# An antibody Fv against a DsrE family protein

The site posed a problem of mixed chemistry. On this DsrE family protein from an unclassified Caproicibacterium, exposed aromatic rings and prolines lay among glutamates, basic side chains and open backbone groups. A binder had to cover the nonpolar patches while satisfying the polar atoms beside them.

Target sequence: MHLQVVFHVDEPEKWGLLLRNLQNLLRSSDAAAAAIEVVANGPAVSFYKVGRTDAAEHLQSLSKAGVRFCACENALRGMKISPTELLPFVQTVPSGVLELIWCQNHGFAYLKP

Starting Fv: VH: EVQLVESGGGLIQPGGSLRLSCAASGLTVSRWHMHWVRQAPGKGLEWVSVLYYNGDTDYADSVKGRFTISRNNSKNTLYLQMNSLRAEDTAIYYCAREFNGGFDSWGQGTLVTVSS VL: DIQMTQSPSSVSASVGDRVTITCRASQGIYVDLAWYQQKPGKAPQLLIYAAHYLQSGVPPRFSGSGSGTDFTLTITSLQPEDFASYYCQQNKANQPPTFGGGTKVEIK

Predicted structure:
């Protein structure tokens, strides 16, 4: 089974649970060929800002393990965060909603902690 | 406005050394993954090396042990030290900034010619 | 290393034509694929990131599609300024980024 999963986070306080779920998924034998993505909307995009040292190392470790971290550009604008303020391995997408739709149209399971 | 300007290319004999520079403005070199990419005359693009924002490096197999990527943060400049140069290293060398998984900013390139 | 096989190596086309360029990765790269345009004597310019998103300033006649191993760049109505070389590039985590061999789009 090839896992395809998109995690959606839009509340900053839910990042802890999301990261634990990602760690558990990556320890699974089914994770070897997985496509794993995280889409942050709303205030949750602020978690990606440079200057959170402990979070940065954890996110980078997951990114090196193959997790694609995405930030919604509409959310960044609403939070007055420039894309250049984000950790360099974080990718922006024009619309978080459209990215989530794209994933689900391509067979991704949707998980919201 | 992001601008990357390479310099230091030239003509050199096999076995020689050159150091390329990439002066950056409009971005802080240490905040980004920075790359060198080369293109032999009439040929395609070949990735050479990366300096990750955290200081880690990686190299194409063809240049490992001979080339070293580095930066000077106070000068906001990326470098490529090229030792033991060979004829197949002849190319235009570009520096590039990685953003959103793509190389969104490139310099104009500097020509390195290795010929006896 | 992940090998990128790009085809065709060249195409002759007229203004207004639809042009399709393909890339195949030797192993799955999900959507970690970019497309570049390069005009003679110039540096490459990013067209598409994440396989299907247009870089800012790129005209909408360009589009990218695909995921996994098979990817396509399409120009729906070729313009005079589109005669150039095009390259795909994978950038999967913990892999050396690699380019396809290129496609030269020439005037017919």
């Amino acid at each position: 089974m090839h896992l395809q999963v998109v995690f959606h986070v839009d509340e900053p306080e839910k990042w802890g649970l999301l990261l634990r779920n990602l760690q558990n998924l990556l320890r699974s034998s089914d994770a070897a060929a997985a496509a794993i993505e995280v889409v942050a909307n709303g205030p949750a995009v602020s978690f990606y800002k440079v200057g959170r040292t402990d979070a940065a190392e954890h996110l980078q470790s997951l990114s090196k393990a193959g997790v694609r971290f995405c930030a919604c550009e509409n959310a960044l604008r609403g939070m007055k965060i420039s894309p250049t303020e984000l950790l360099p391995f974080v990718q922006t997408v024009p619309s978080g909603v459209l990215e989530l739709i794209w994933c689900q149209n391509h067979g991704f399971a949707y998980l919201k902690p | 406005e992001v601008q990357l300007v390479e310099s230091g290319g030239g003509l050199i004999q096999p076995g020689g050394s050159l150091r390329l520079s990439c002066a950056a403005s409009g971005l802080t070199v240490s905040r980004w993954h920075m790359h060198w990419v080369r293109q032999a005359p009439g040929k395609g693009l070949e990735w050479v090396s990366v300096l990750y924002y955290n200081g880690d490096t990686d190299y194409a197999d063809s240049v490992k042990g001979r080339f070293t990527i580095s930066r000077n943060n106070s000068k906001n400049t990326l470098y490529l030290q090229m030792n033991s140069l060979r004829a197949e290293d002849t190319a235009i060398y570009y520096c590039a900034r990685e953003f959103n998984g793509g190389f969104d900013s490139w310099g104009q390139g500097t020509l390195v010619t290795v010929s006896s | 290393d992940i090998q990128m096989t790009q085809s065709p190596s060249s195409v002759s086309a007229s203004v207004g034509d639809r042009v399709t360029i393909t890339c195949r990765a030797s192993q799955g790269i999900y959507v970690d694929l970019a497309w570049y345009q390069q005009k003679p004597g110039k540096a490459p310019q990013l067209l598409i990131y994440a396989a299907h998103y247009l870089q800012s300033g790129v005209p909408p006649r360009f589009s990218g599609s695909g995921s996994g191993t098979d990817f396509t760049l399409t120009i729906t109505s070729l313009q005079p300024e589109d005669f150039a070389s095009y390259y795909c590039q994978q950038n999967k985590a913990n892999q050396p980024p690699t380019f396809g061999g290129g496609t030269k789009v020439e005037i017919k």

All structures and binding outcomes here were computed predictions, and none came from an assay. H: and L: mark the binder's heavy and light chains, target residues have no prefix, and numbering is sequential along each chain. Each mutant was compared with its parent, the best design up to that point.

## 1. H:Y53R + L:Y49W

For H:Y53R + L:Y49W, predicted binding strength shrank sharply. In CDR-H2, H:Y53 had rested against Q60 and P88 and hydrogen-bonded to Q60. Arginine kept P88 and reached the backbone of L86 and L87, but gave up Q60. The framework residue L:W49 settled on P94, which tyrosine had only grazed. Meanwhile H:W32 lost P88, L:Y30 lost W102 and L:Y53 lost V93, suggesting that the new contacts cost aromatic packing elsewhere. The starting design remained the parent.

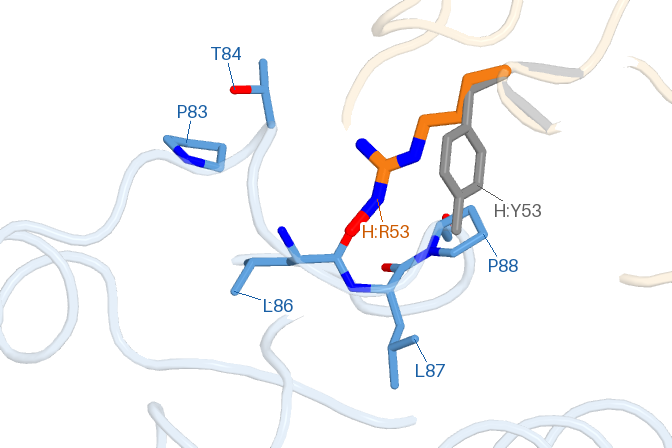
H:Y53R near target T84, L86, L87 and P88, with the old binder laid onto the new pose, the old side chain gray, the new one orange and target residues blue. Throughout, dashed lines are the polar contacts of just the one model drawn; the text follows the consensus of the predictions, so the two can differ.

## 2. L:V31R + L:N94S

With L:V31R + L:N94S, modelled affinity was maintained. In CDR-L1, L:V31 had lain against R68 and W102. Arginine kept W102 and formed salt bridges with E37 and E99, but approached the positive R68. L:D32 also paired with R68, and H:F99 gained T84. In CDR-L3, serine lost the packing and backbone hydrogen bond that L:N94 had made with K64. Gains and losses plausibly cancelled, and neither replacement was kept.

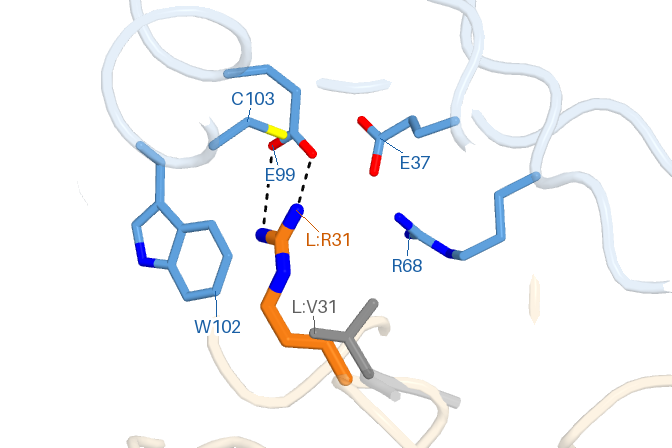
L:V31R among target E37, R68, E99 and W102.

## 3. H:F99R + L:Y30W

H:F99R + L:Y30W was predicted to be a better binder and became the parent. L:Y30 had covered A35, W102 and F108 while hydrogen-bonding to E37. Tryptophan preserved all this and extended to C103 and H106, as suits a larger ring that still carries a donor. In CDR-H3, arginine gave up the phenylalanine's packing on P83 and only brushed the surface. The indole seemed the likelier source of the gain, though the two replacements were not separated.

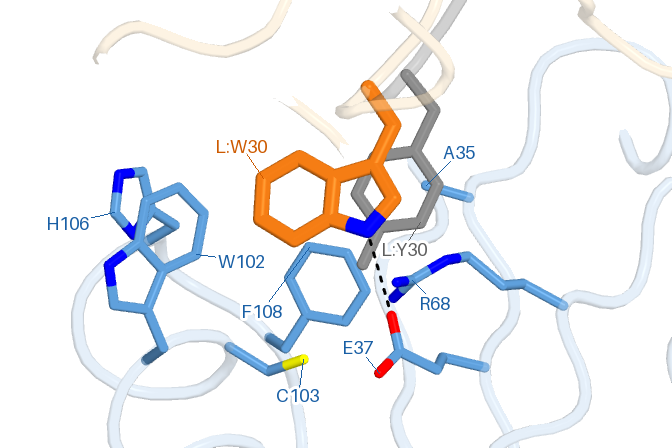
L:Y30W with target A35, E37, W102, C103, H106 and F108.

## 4. L:D32L + L:Y53F

For L:D32L + L:Y53F, expected binding fell steeply, and the parent stood. No reliable pose emerged, so only the old contacts offered clues. In CDR-L2, L:Y53 had lain on V93 and P94 and hydrogen-bonded to E99, through a hydroxyl that phenylalanine lacks. L:D32 had sat loosely by R68 and Q91, polar company for a leucine. Either replacement could have contributed.

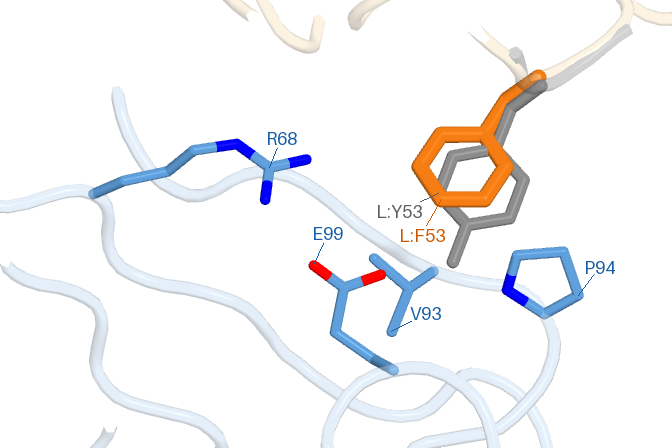
L:Y53F laid onto the parent's pose, beside target V93, P94 and E99.

## 5. H:N54R + L:Y53D

With H:N54R + L:Y53D, computed affinity worsened greatly, and the pair was dropped. The mutant could not be placed with confidence. Aspartate removed the ring covering V93 and P94 and would have put a negative charge near E99, a plausible penalty. H:N54 had only skimmed Q60, leaving the arginine's part unclear.

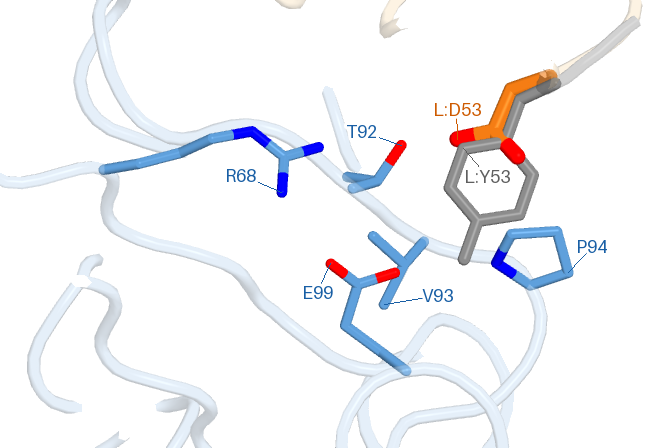
L:Y53D laid onto the parent's pose, near target R68, V93, P94 and E99.

## 6. H:Y52F + L:D32Y

H:Y52F + L:D32Y was modelled as a roughly neutral change and was not carried forward. H:Y52 had made only glancing contact with Q60 and K64, and phenylalanine found no steady partner. L:Y32 reached farther than aspartate, lying against R68 and hydrogen-bonding to the G66 backbone. There was evidently room for a ring, but the added contacts brought no net benefit.

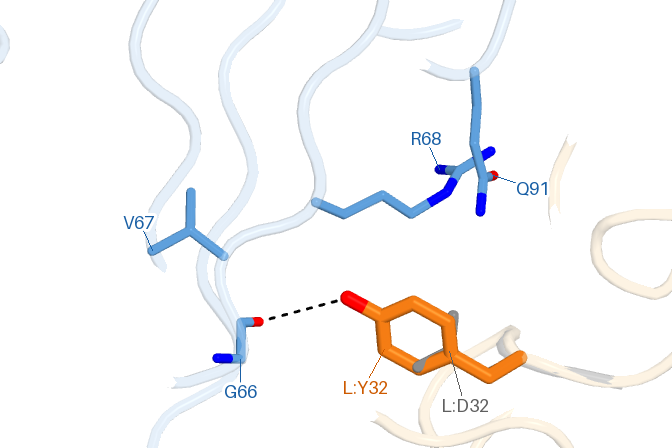
L:D32Y with target G66, V67, R68 and Q91.

## 7. H:N100F + L:Y49H

For H:N100F + L:Y49H, predicted binding weakened drastically, and the parent was retained. In CDR-H3, H:N100 had leaned on Q91 and hydrogen-bonded to both the backbone and side chain of T92. A phenyl ring cannot make those bonds. L:Y49 had been peripheral, so I suspected the lost amide, although there was no dependable pose to check this against.

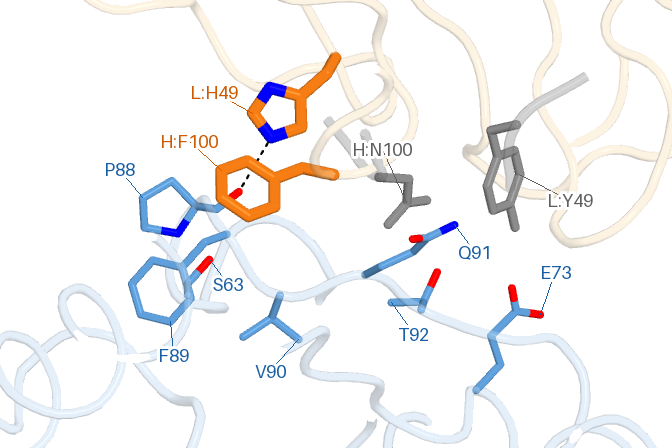
H:N100F + L:Y49H with target E73, P88, Q91 and T92.

## 8. H:Y53T + L:Y53K

With H:Y53T + L:Y53K, modelled affinity dropped far below the parent's, and neither replacement survived. H:Y53 had covered Q60, P88 and F89, while L:Y53 had covered V93 and P94 and bonded to E99. The mutant had no convincing pose. Lysine might in principle have paired with E99, but stripping the rings from both proline patches probably cost more.

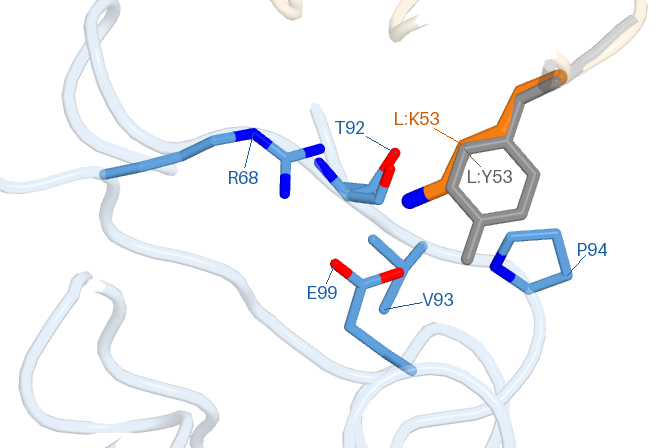
L:Y53K laid onto the parent's pose, by target V93, P94 and E99.

## 9. L:Y49K + L:Y53K

L:Y49K + L:Y53K was predicted to be a far worse binder and was discarded. Again the pose was uncertain. The tyrosines had been near E73 and E99 respectively, yet placing lysines near these acids did not pay. This stretch seemed to need ring packing more than opposite charge, and the neighbouring lysines may also have repelled each other.

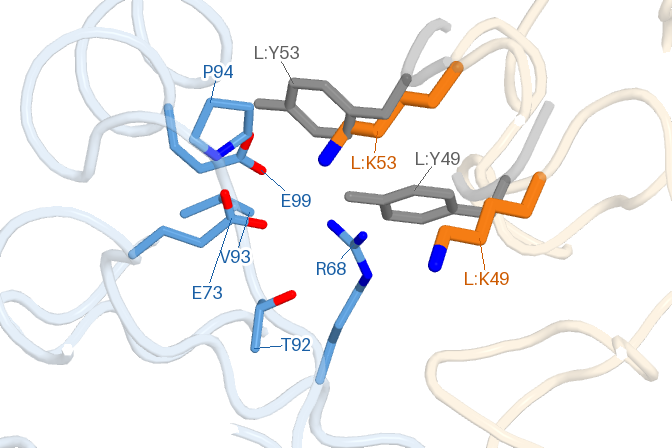
L:Y49K + L:Y53K with target R68, E73, P94 and E99.

## 10. H:R31W + H:Y52W

For H:R31W + H:Y52W, computed binding strength shrank severely, leaving the parent in place. In CDR-H1, H:R31 had hydrogen-bonded to the T84 backbone, whereas tryptophan merely brushed T84 and P88. H:W52 scarcely met Q60. Elsewhere, L:A93 lost K64 and L:D32 gained a salt bridge with R68. The mutant had apparently traded a hydrogen bond for bulk that found nowhere to settle.

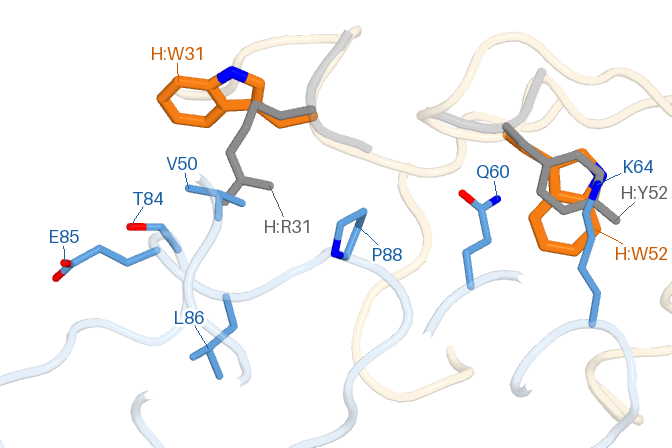
H:R31W + H:Y52W with target Q60, K64, T84 and P88.

## 11. H:R99Y + L:A50I

With H:R99Y + L:A50I, expected affinity worsened by a wide margin, and the parent stayed. H:Y99, like the arginine, hardly engaged the target. In CDR-L2, isoleucine packed against Q91, which alanine had only grazed, and H:N100 added packing on T92. These contacts did not explain the loss.

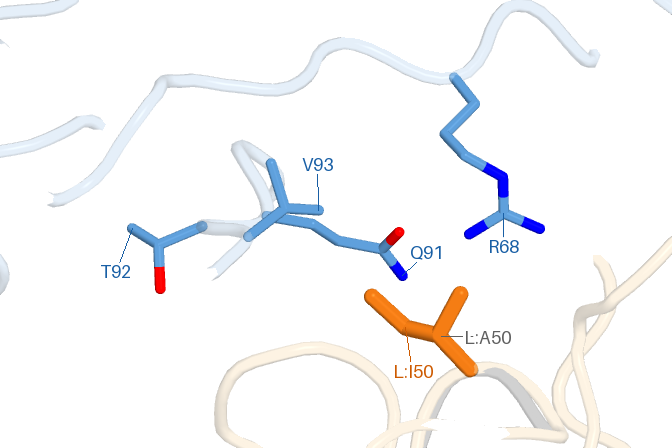
L:A50I with target R68, Q91, T92 and V93.

## 12. H:G101V + L:Y53Q

H:G101V + L:Y53Q was modelled as a worse binder and was set aside. In CDR-H3, valine turned the glycine's faint contact with Q91 into packing. Glutamine kept P94 but lost the tyrosine's hold on V93 and its bond to E99. That loss was a plausible cause, although replacing glycine could also have strained the loop.

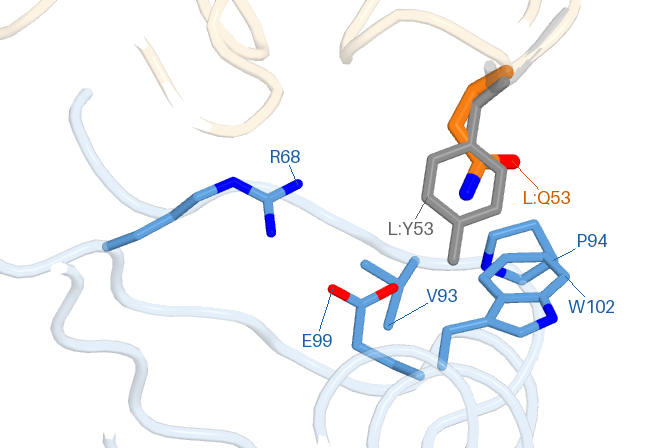
L:Y53Q with target V93, P94, E99 and W102.

## 13. L:D32N + L:A93G

For L:D32N + L:A93G, predicted binding strength grew, and this mutant became the parent. Asparagine stayed as loosely associated with R68 and Q91 as aspartate had been. In CDR-L3, glycine gave up the alanine's packing on K64 and skimmed S63, K64 and G66. The gains appeared elsewhere: H:N54 hydrogen-bonded to E57, and L:N94 exchanged its bond to the K64 backbone for packing on A65. A more flexible loop may have let the Fv reseat, but neither replacement could be credited alone.

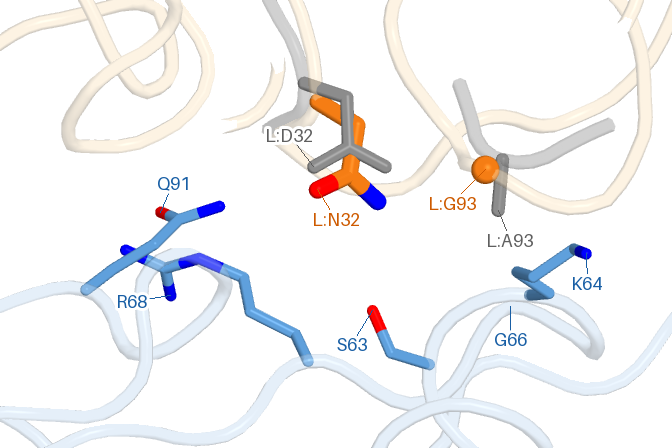
L:D32N + L:A93G with target S63, K64, G66, R68 and Q91.

## 14. H:R99Y + H:N100F

With H:R99Y + H:N100F, computed affinity worsened, and the pair was not kept. Tyrosine packed against T84, which arginine had hardly reached, and H:F100 spread over P83, Q91 and T92. The asparagine's hydrogen bonds to T92 were gone, however. Extra nonpolar contact seemed a poor substitute for satisfying this strand's polar groups.

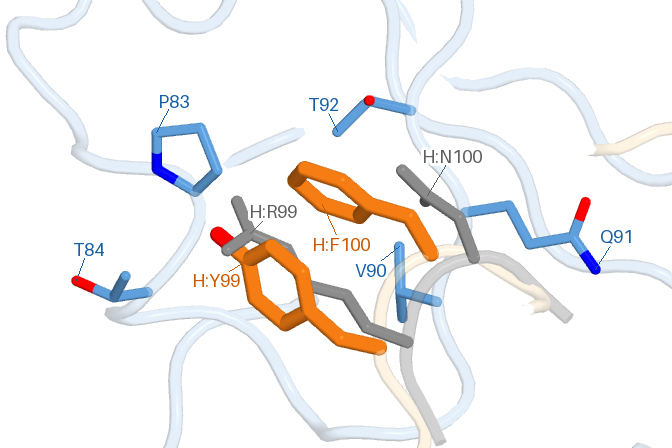
H:R99Y + H:N100F with target P83, T84, Q91 and T92.

## 15. H:Y53L + L:Y49L

H:Y53L + L:Y49L was predicted to be about neutral, so the parent stood. H:L53 kept P88 but released Q60 and F89, and L:L49 lost the tyrosine's marginal contact with T92. H:Y52 picked up Q60. H:N100 lost its Q91 packing and T92 backbone bond, while its main chain and that of H:G101 bonded to the P88 backbone. These adjustments may have compensated for the smaller side chains.

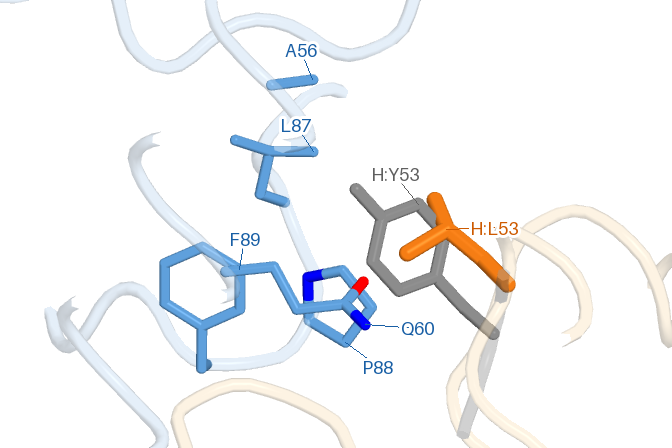
H:Y53L with target Q60, L87, P88 and F89.

## The best design and what the target favored

The best design was mutant 13, carrying H:F99R + L:Y30W + L:D32N + L:A93G. It was predicted to bind far better than the starting Fv, with a confidently modelled interface.

Final Fv: VH: EVQLVESGGGLIQPGGSLRLSCAASGLTVSRWHMHWVRQAPGKGLEWVSVLYYNGDTDYADSVKGRFTISRNNSKNTLYLQMNSLRAEDTAIYYCARERNGGFDSWGQGTLVTVSS VL: DIQMTQSPSSVSASVGDRVTITCRASQGIWVNLAWYQQKPGKAPQLLIYAAHYLQSGVPPRFSGSGSGTDFTLTITSLQPEDFASYYCQQNKGNQPPTFGGGTKVEIK

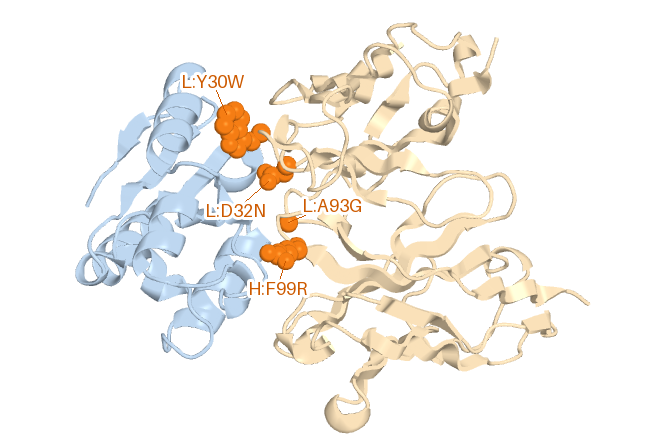
The whole final complex, with the target pale blue, the binder pale orange and side chains that differ from the start as orange spheres.

On the light chain, the predictions favored aromatic rings that also donate a hydrogen bond. L:W30 covered the patch around W102 and F108 while bonding to E37, and L:Y53 covered P94 while bonding to E99. Every mutant that replaced L:Y53 fared worse, though each carried a second replacement. L:V31 on R68 and L:H52 on W102 supported these rings, and neutral L:N32 with small L:G93 was favored as a pair.

On the heavy chain, the predictions favored polar side chains facing open backbone, with H:R31 at T84 and H:N100 at T92. P88 called for nonpolar cover, supplied by H:W32, H:H33 and H:Y53, with leucine tolerated at the last position. H:N54 at E57, and H:Y52 and H:D56 at K64, rounded out the interface.

The models argued against putting charges in place of the tyrosines over the prolines, and against trading the heavy chain's hydrogen-bonding side chains for bulky rings. Added salt bridges or packing were not enough to assure better predicted binding.